Mutations in a nanobody against an FeS cluster biogenesis protein

The target was an FeS cluster biogenesis domain-containing protein from Actinomycetota.

Target sequence: MITLTDTAAVKVKELLQAEGADDMALRVAVRPGGCSGFSYEMFFDSDIAADDEQANYGEDVRVVVDPASAQLLVGATLDYKDGLNQAGFNIINPNATRSCGCGQSFS

Starting nanobody, numbered sequentially along the chain: QLQLVESGGGLVQAGGSLRLSCTASGSTELMGWFRQGPGKEREFVAYIYWRAGITYYADSVKGRFTISRDNAKNTLYLQMNSLKSEDTAVYYCAASTYLAFNSPAVWGKGTRVTVSS

Backbone model:
Amino acid sequence: MITLTDTAAVKVKELLQAEGADDMALRVAVRPGGCSGFSYEMFFDSDIAADDEQANYGEDVRVVVDPASAQLLVGATLDYKDGLNQAGFNIINPNATRSCGCGQSFS
Amino acid sequence: QLQLVESGGGLVQAGGSLRLSCTASGSTELMGWFRQGPGKEREFVAYIYWRAGITYYADSVKGRFTISRDNAKNTLYLQMNSLKSEDTAVYYCAASTYLAFNSPAVWGKGTRVTVSS
Repeated sequence: MITLTDTAAVKVKELLQAEGADDMALRVAVRPGGCSGFSYEMFFDSDIAADDEQANYGEDVRVVVDPASAQLLVGATLDYKDGLNQAGFNIINPNATRSCGCGQSFS
Repeated sequence: QLQLVESGGGLVQAGGSLRLSCTASGSTELMGWFRQGPGKEREFVAYIYWRAGITYYADSVKGRFTISRDNAKNTLYLQMNSLKSEDTAVYYCAASTYLAFNSPAVWGKGTRVTVSS
């Protein structure tokens, strides 16, 4: 199961509140592709399956991951940082088969 | 498939203003502006979460630049005020259908901004 940093959880809460998305969860999914071998999808989803893995961050933030994606996200971290070399959310995944500084992310 | 069309670049004197526009061909979750100055790496300028309307700015442009959107026109704007010579760059519009730019992003061709002293 993916882990959210405190900064990521706070930002997810801020976005959920701004959208009025009281019953929605943050969905994280993994697709094959990209420079590191994985492509990530992150969006707010109200369709939560019984076999989804779930984690709660406080009372307001729920994260859901489908079973296949959960296997690929073991030990992964979702961070949020705004700096010169990183804009917004970033997934740090130890399961990626390759690291690429020039991948799909903007540096 | 998502396409981005930029406009509004040009030559302007220091202290002046410009407004950049970027029209998206479809729905997005995240849009923003990046820039690449002469001899520099591309850097983030500002981004907006489309549905939430929440914005963030690079420290170098805070208080001078304003990112905004017109949802009816699927158009992103960057109002650039109090321009400085260090703002000279090619400005790129970027968009994603997800909440992160690295999942994956679509890029415009860029629009050139030159700030003269």

All structures and binding outcomes described here were computed rather than measured.

The first design put lysine in place of the binder's Tyr56, which had rested against target Asp82. The mutation merited a look, because it greatly improved predicted binding. Lys56 kept the contact and added a salt bridge, so pairing a positive charge with this acidic loop residue was the likely benefit. This became the best design so far.

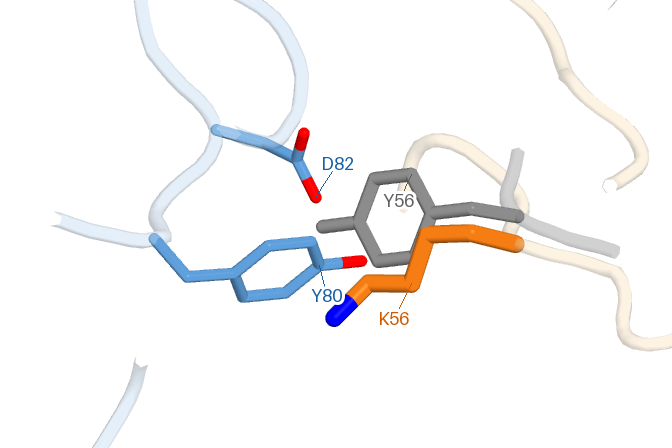
Lysine in place of Tyr56, with the old side chain gray, the new one orange, and target Tyr80 and Asp82 blue. The close-ups each come from a single predicted structure, whose polar contacts are dashed; the description keeps to bonds found in a majority of the models.

Next came leucine in place of Tyr49, which had touched target Leu15 and Phe89, and asparagine in place of Ile54, which had lain on the target's helix at Glu14, Leu15 and Ala18. With both, the binder was predicted to hold the target far less firmly, and the pair was dropped. No reliable bound arrangement emerged. Lost hydrophobic packing was a plausible cause, but neither mutation could be singled out.

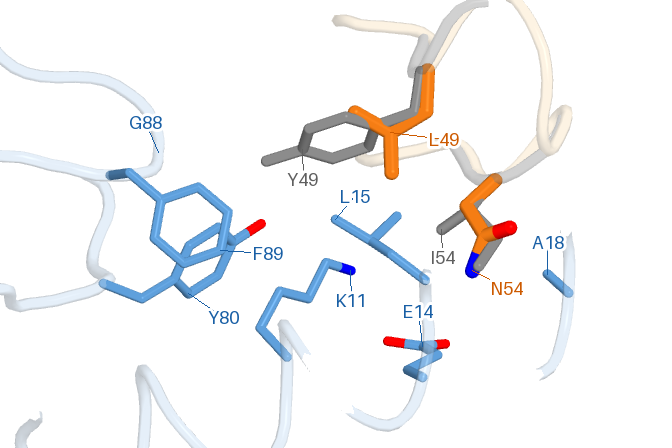
Leucine in place of Tyr49 and asparagine in place of Ile54, laid onto the earlier pose near target Glu14, Leu15, Ala18 and Phe89.

Valine was tried in place of Thr28, which had no steady contact with the target. Binding held about level in the model. Valine found no lasting partner either, which probably explained the result, and Thr28 stayed.

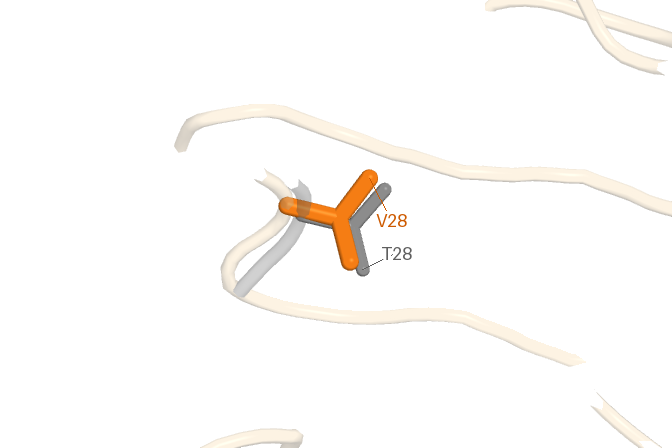
Valine in place of Thr28, with no target residue close enough to draw.

Phenylalanine then went in place of Tyr47, which had hydrogen-bonded to target Tyr80 and Asp82 and leaned on the target's loop at Asp82, Ala87 and Gly88. This amounted to a downgrade in predicted binding and was not kept. Phe47 touched only Ala87, and the binder's Phe34 and Phe44 also lost contacts with that loop. Since phenylalanine lacks only the hydroxyl, that group's hydrogen bonds probably anchored the patch.

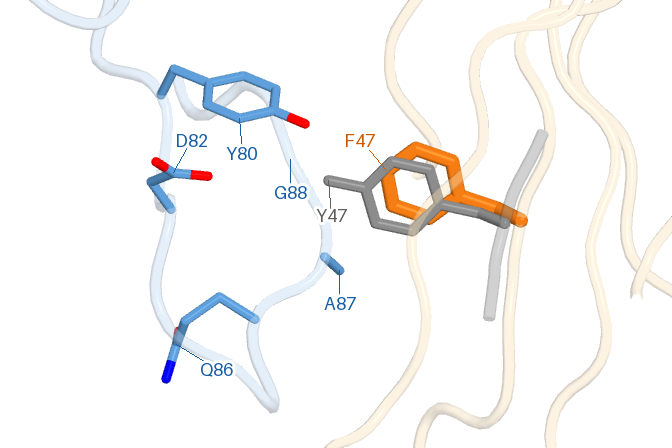
Phenylalanine in place of Tyr47, beside target Tyr80, Asp82, Ala87 and Gly88.

The next design had asparagine in place of Arg51 and histidine in place of Lys56, residues that had formed salt bridges with target Glu19 and Asp82, respectively. The binder's modelled hold was essentially unchanged, and neither was adopted. Asn51 still touched Glu19, while His56 hydrogen-bonded to target Lys11, Tyr80 and Asp82. Those bonds may have made up for the lost charge pairs.

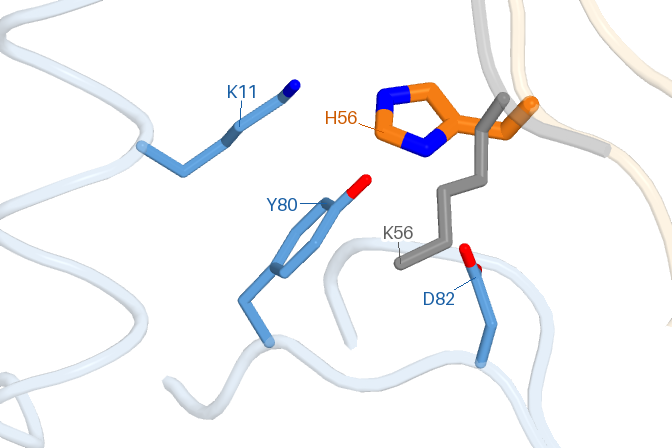
Histidine in place of Lys56, beside target Lys11, Tyr80 and Asp82.

Lysines were put in place of both Ala52 and Tyr98. The alanine had grazed target Leu15, Ala18 and Glu19, while the tyrosine had hydrogen-bonded to target Glu41 and covered that strand through Met42 and Phe43. Predicted affinity moved sharply downward, and both were discarded. The model could not place this binder with confidence. Losing the aromatic ring or crowding the helix could have been responsible.

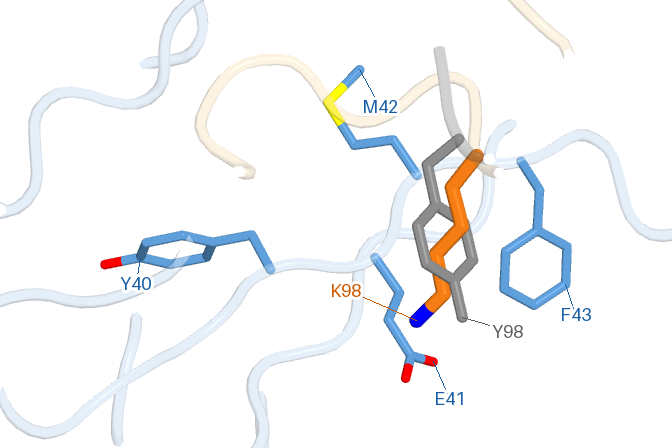
Lysine in place of Tyr98, laid onto the earlier pose near target Tyr40, Glu41, Met42 and Phe43.

Tryptophan went in place of Ala105, which had no consistent target contact. The result was worth noting, because so much added bulk hardly moved predicted binding. Small contacts came and went elsewhere, but Trp105 never settled against the target, so its ring apparently had little to contribute. Ala105 remained.

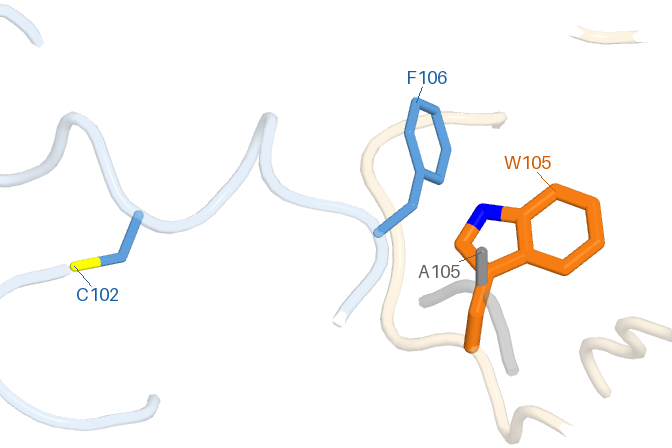
Tryptophan in place of Ala105, with target Cys102 and Phe106.

Another design combined methionine in place of Ile54, on target Glu14, Leu15 and Ala18, with isoleucine in place of Leu99, on target Met42, Phe43 and Phe44. The binder held the target less firmly in the model, and the pair was set aside. Ile99 kept leucine's backbone hydrogen bond to Met42 but traded the two phenylalanines for target Phe89. Met54 traded Ala18 for target Lys11, and binder Tyr47 lost its hydrogen bond to target Asp82. Both replacements were hydrophobic, which suggested that shape mattered at one or both sites.

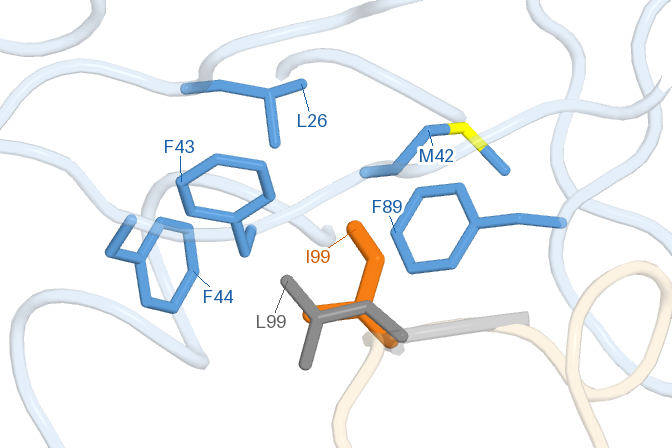
Isoleucine in place of Leu99, among target Leu26, Met42, Phe43, Phe44 and Phe89.

Tyrosine was tried in place of Lys56, the salt-bridge partner of target Asp82, along with glycine in place of Ser103, which had brushed target Tyr40 and Glu41. Computed binding dropped steeply, and neither was kept. Tyr56 hydrogen-bonded to target Lys11 but could not form the salt bridge, Gly103 made only faint contacts, and binder Ile54 slipped off target Leu15 and Ala18. Given the first design, losing the lysine was the likelier cause.

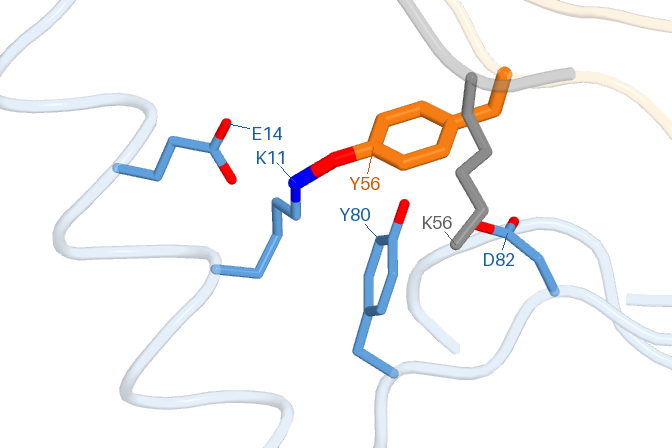
Tyrosine in place of Lys56, beside target Lys11, Glu14, Tyr80 and Asp82.

Valine in place of Thr28, which had no stable target contact, was then paired with alanine in place of Pro104, which had just reached target Tyr40. The pair counted as an upgrade to predicted binding and joined Lys56 in the best design so far. Neither new residue touched the target steadily, and binder Asn102 lost a hydrogen bond to target Asn90, so the contacts did not explain the gain. Valine alone had been neutral, pointing tentatively to removal of the rigid proline.

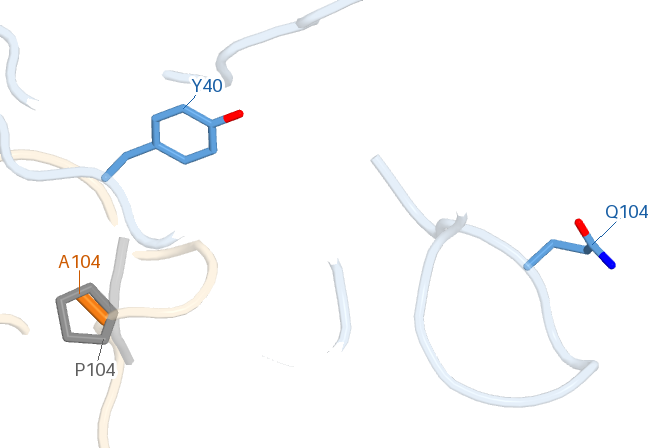
Alanine in place of Pro104, with target Tyr40 and Gln104.

Histidine went in place of Ile54, which had sat on target Glu14, Leu15 and Ala18, and asparagine in place of Ser103, which now skimmed target Phe38 and Ser39. The predicted hold loosened greatly, and both were dropped. No dependable complex was obtained. A polar ring may have suited the helix's hydrophobic patch poorly, although Asn103 could also have contributed.

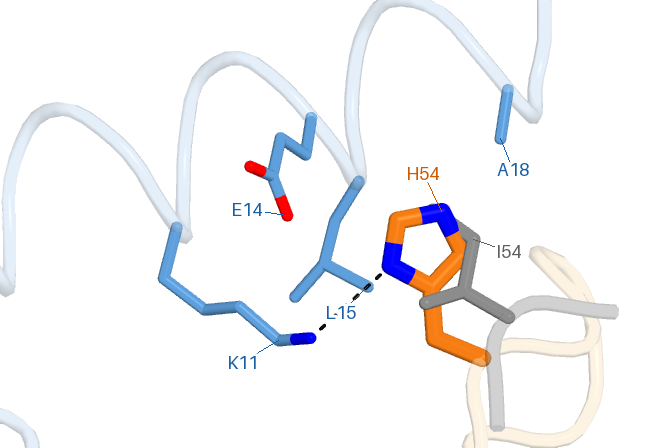
Histidine in place of Ile54, near target Lys11, Glu14, Leu15 and Ala18.

Next were lysine in place of Arg51, which had formed a salt bridge with target Glu19, and methionine in place of Ala100, which had touched only target Phe89. Under these mutations, computed affinity moved upward, and both entered the best design so far. Lys51 touched Glu19 without a salt bridge, while Met100 reached target Met42, Phe89, Asn90 and Ile91. The longer, flexible side chain probably filled a largely hydrophobic space between these strand residues.

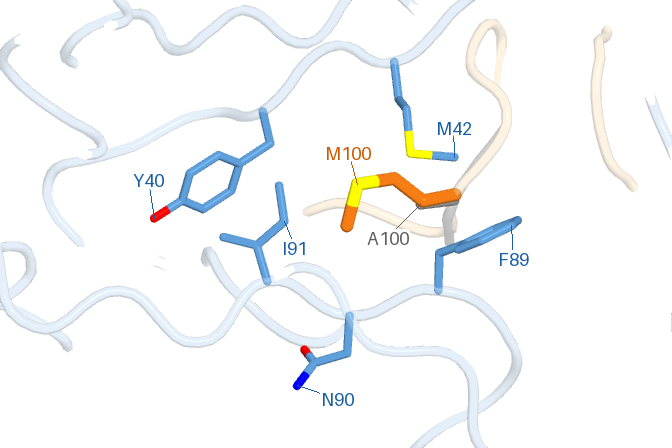
Methionine in place of Ala100, among target Met42, Phe89, Asn90 and Ile91.

Arginine was then put back in place of Lys51, which had rested on target Glu19. This deserved attention because it left predicted binding about the same. The salt bridge returned with no clear benefit, implying that Met100 had supplied the preceding gain. Lys51 was retained.

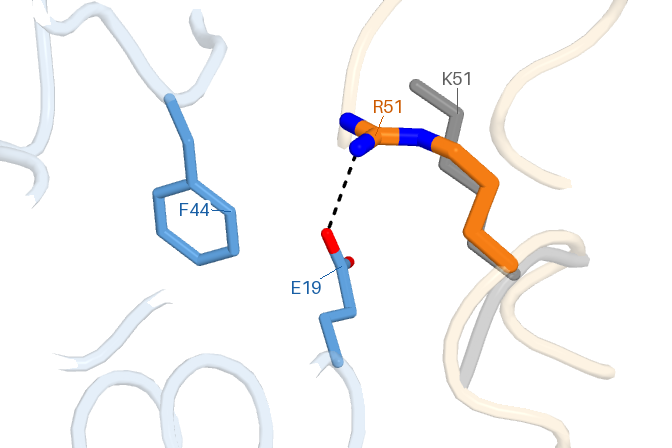
Arginine in place of Lys51, with target Glu19 and Phe44.

A further design had phenylalanine in place of Tyr49, which had touched target Lys11, Leu15 and Phe89, and glycine in place of Met100, which had touched target Met42, Phe89, Asn90 and Ile91. The binder was expected to hold the target much less firmly, so neither was carried forward. Its position on the target became uncertain. Glycine presumably emptied the space methionine had filled, but the cost of losing the Tyr49 hydroxyl could not be separated out.

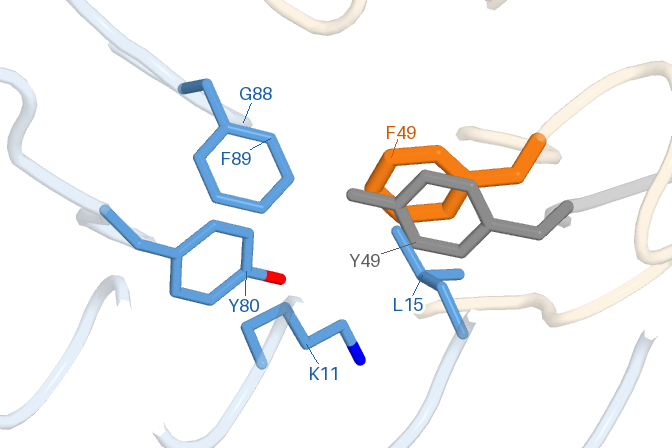
Phenylalanine in place of Tyr49, near target Lys11, Leu15, Tyr80 and Phe89.

Leucine was tried in place of Ile54, on target Glu14, Leu15 and Ala18. Binding held steady, according to the model. Leu54 met the same residues, suggesting that an aliphatic side chain of this size could branch either way. Ile54 stayed.

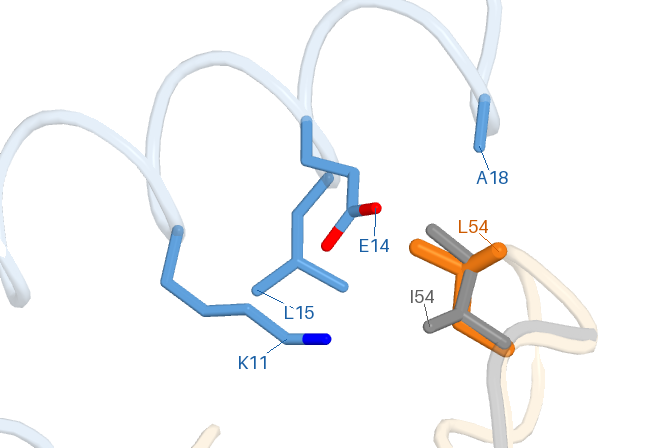
Leucine in place of Ile54, beside target Lys11, Glu14, Leu15 and Ala18.

Serine in place of Ile54, on that same helix patch, was combined with glycine in place of Met100, which had lain against target Met42 and Phe89 through Ile91. This was a large downgrade in predicted binding and was not adopted. The model found no trustworthy binding geometry. Both mutations removed hydrophobic surface, the likely cause, though their shares were unknown.

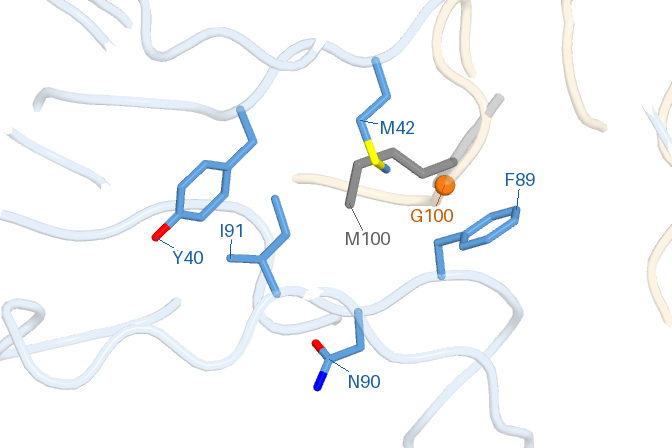
Glycine in place of Met100, near target Met42, Phe89, Asn90 and Ile91.

The best design overall carried Val28, Lys51, Lys56, Met100 and Ala104. Its interface was confidently modelled, and its predicted binding was far better than that of the starting nanobody.

Final sequence: QLQLVESGGGLVQAGGSLRLSCTASGSVELMGWFRQGPGKEREFVAYIYWKAGITKYADSVKGRFTISRDNAKNTLYLQMNSLKSEDTAVYYCAASTYLMFNSAAVWGKGTRVTVSS

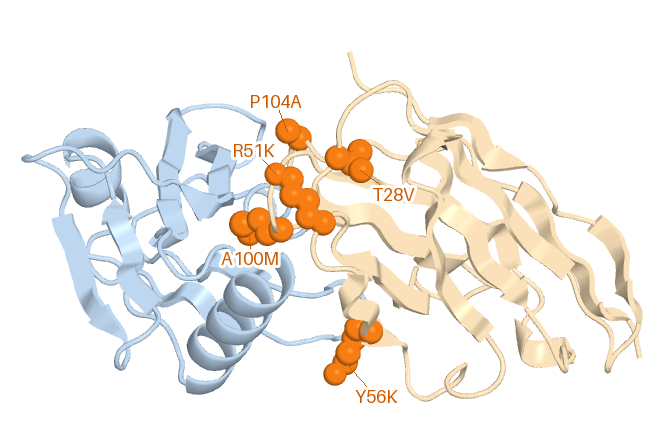
The whole final complex, with the target pale blue, the binder pale orange, and side chains that differ from the start as orange spheres.

The predictions favored polar bonds to the target's Asp82 loop. Binder position 47 needed tyrosine's hydroxyl, and position 56 did far better with lysine than with tyrosine, while histidine was tolerated there in a paired change. Elsewhere they favored well-fitted hydrophobic side chains: isoleucine or leucine at binder position 54 against the target's helix, and methionine at 100 against target Met42, Phe89 and Ile91. The binder's Tyr49, Tyr98 and Leu99 also carried the interface and seemed best kept, although each was changed only alongside another mutation.

Binder positions 28, 51 and 105 tolerated the replacements tried, and alanine appeared preferable to proline at 104. The predictions argued against phenylalanine at 47 and, on the evidence of paired mutations, against polar residues at 54, glycine at 100, and lysines at 52 and 98 together.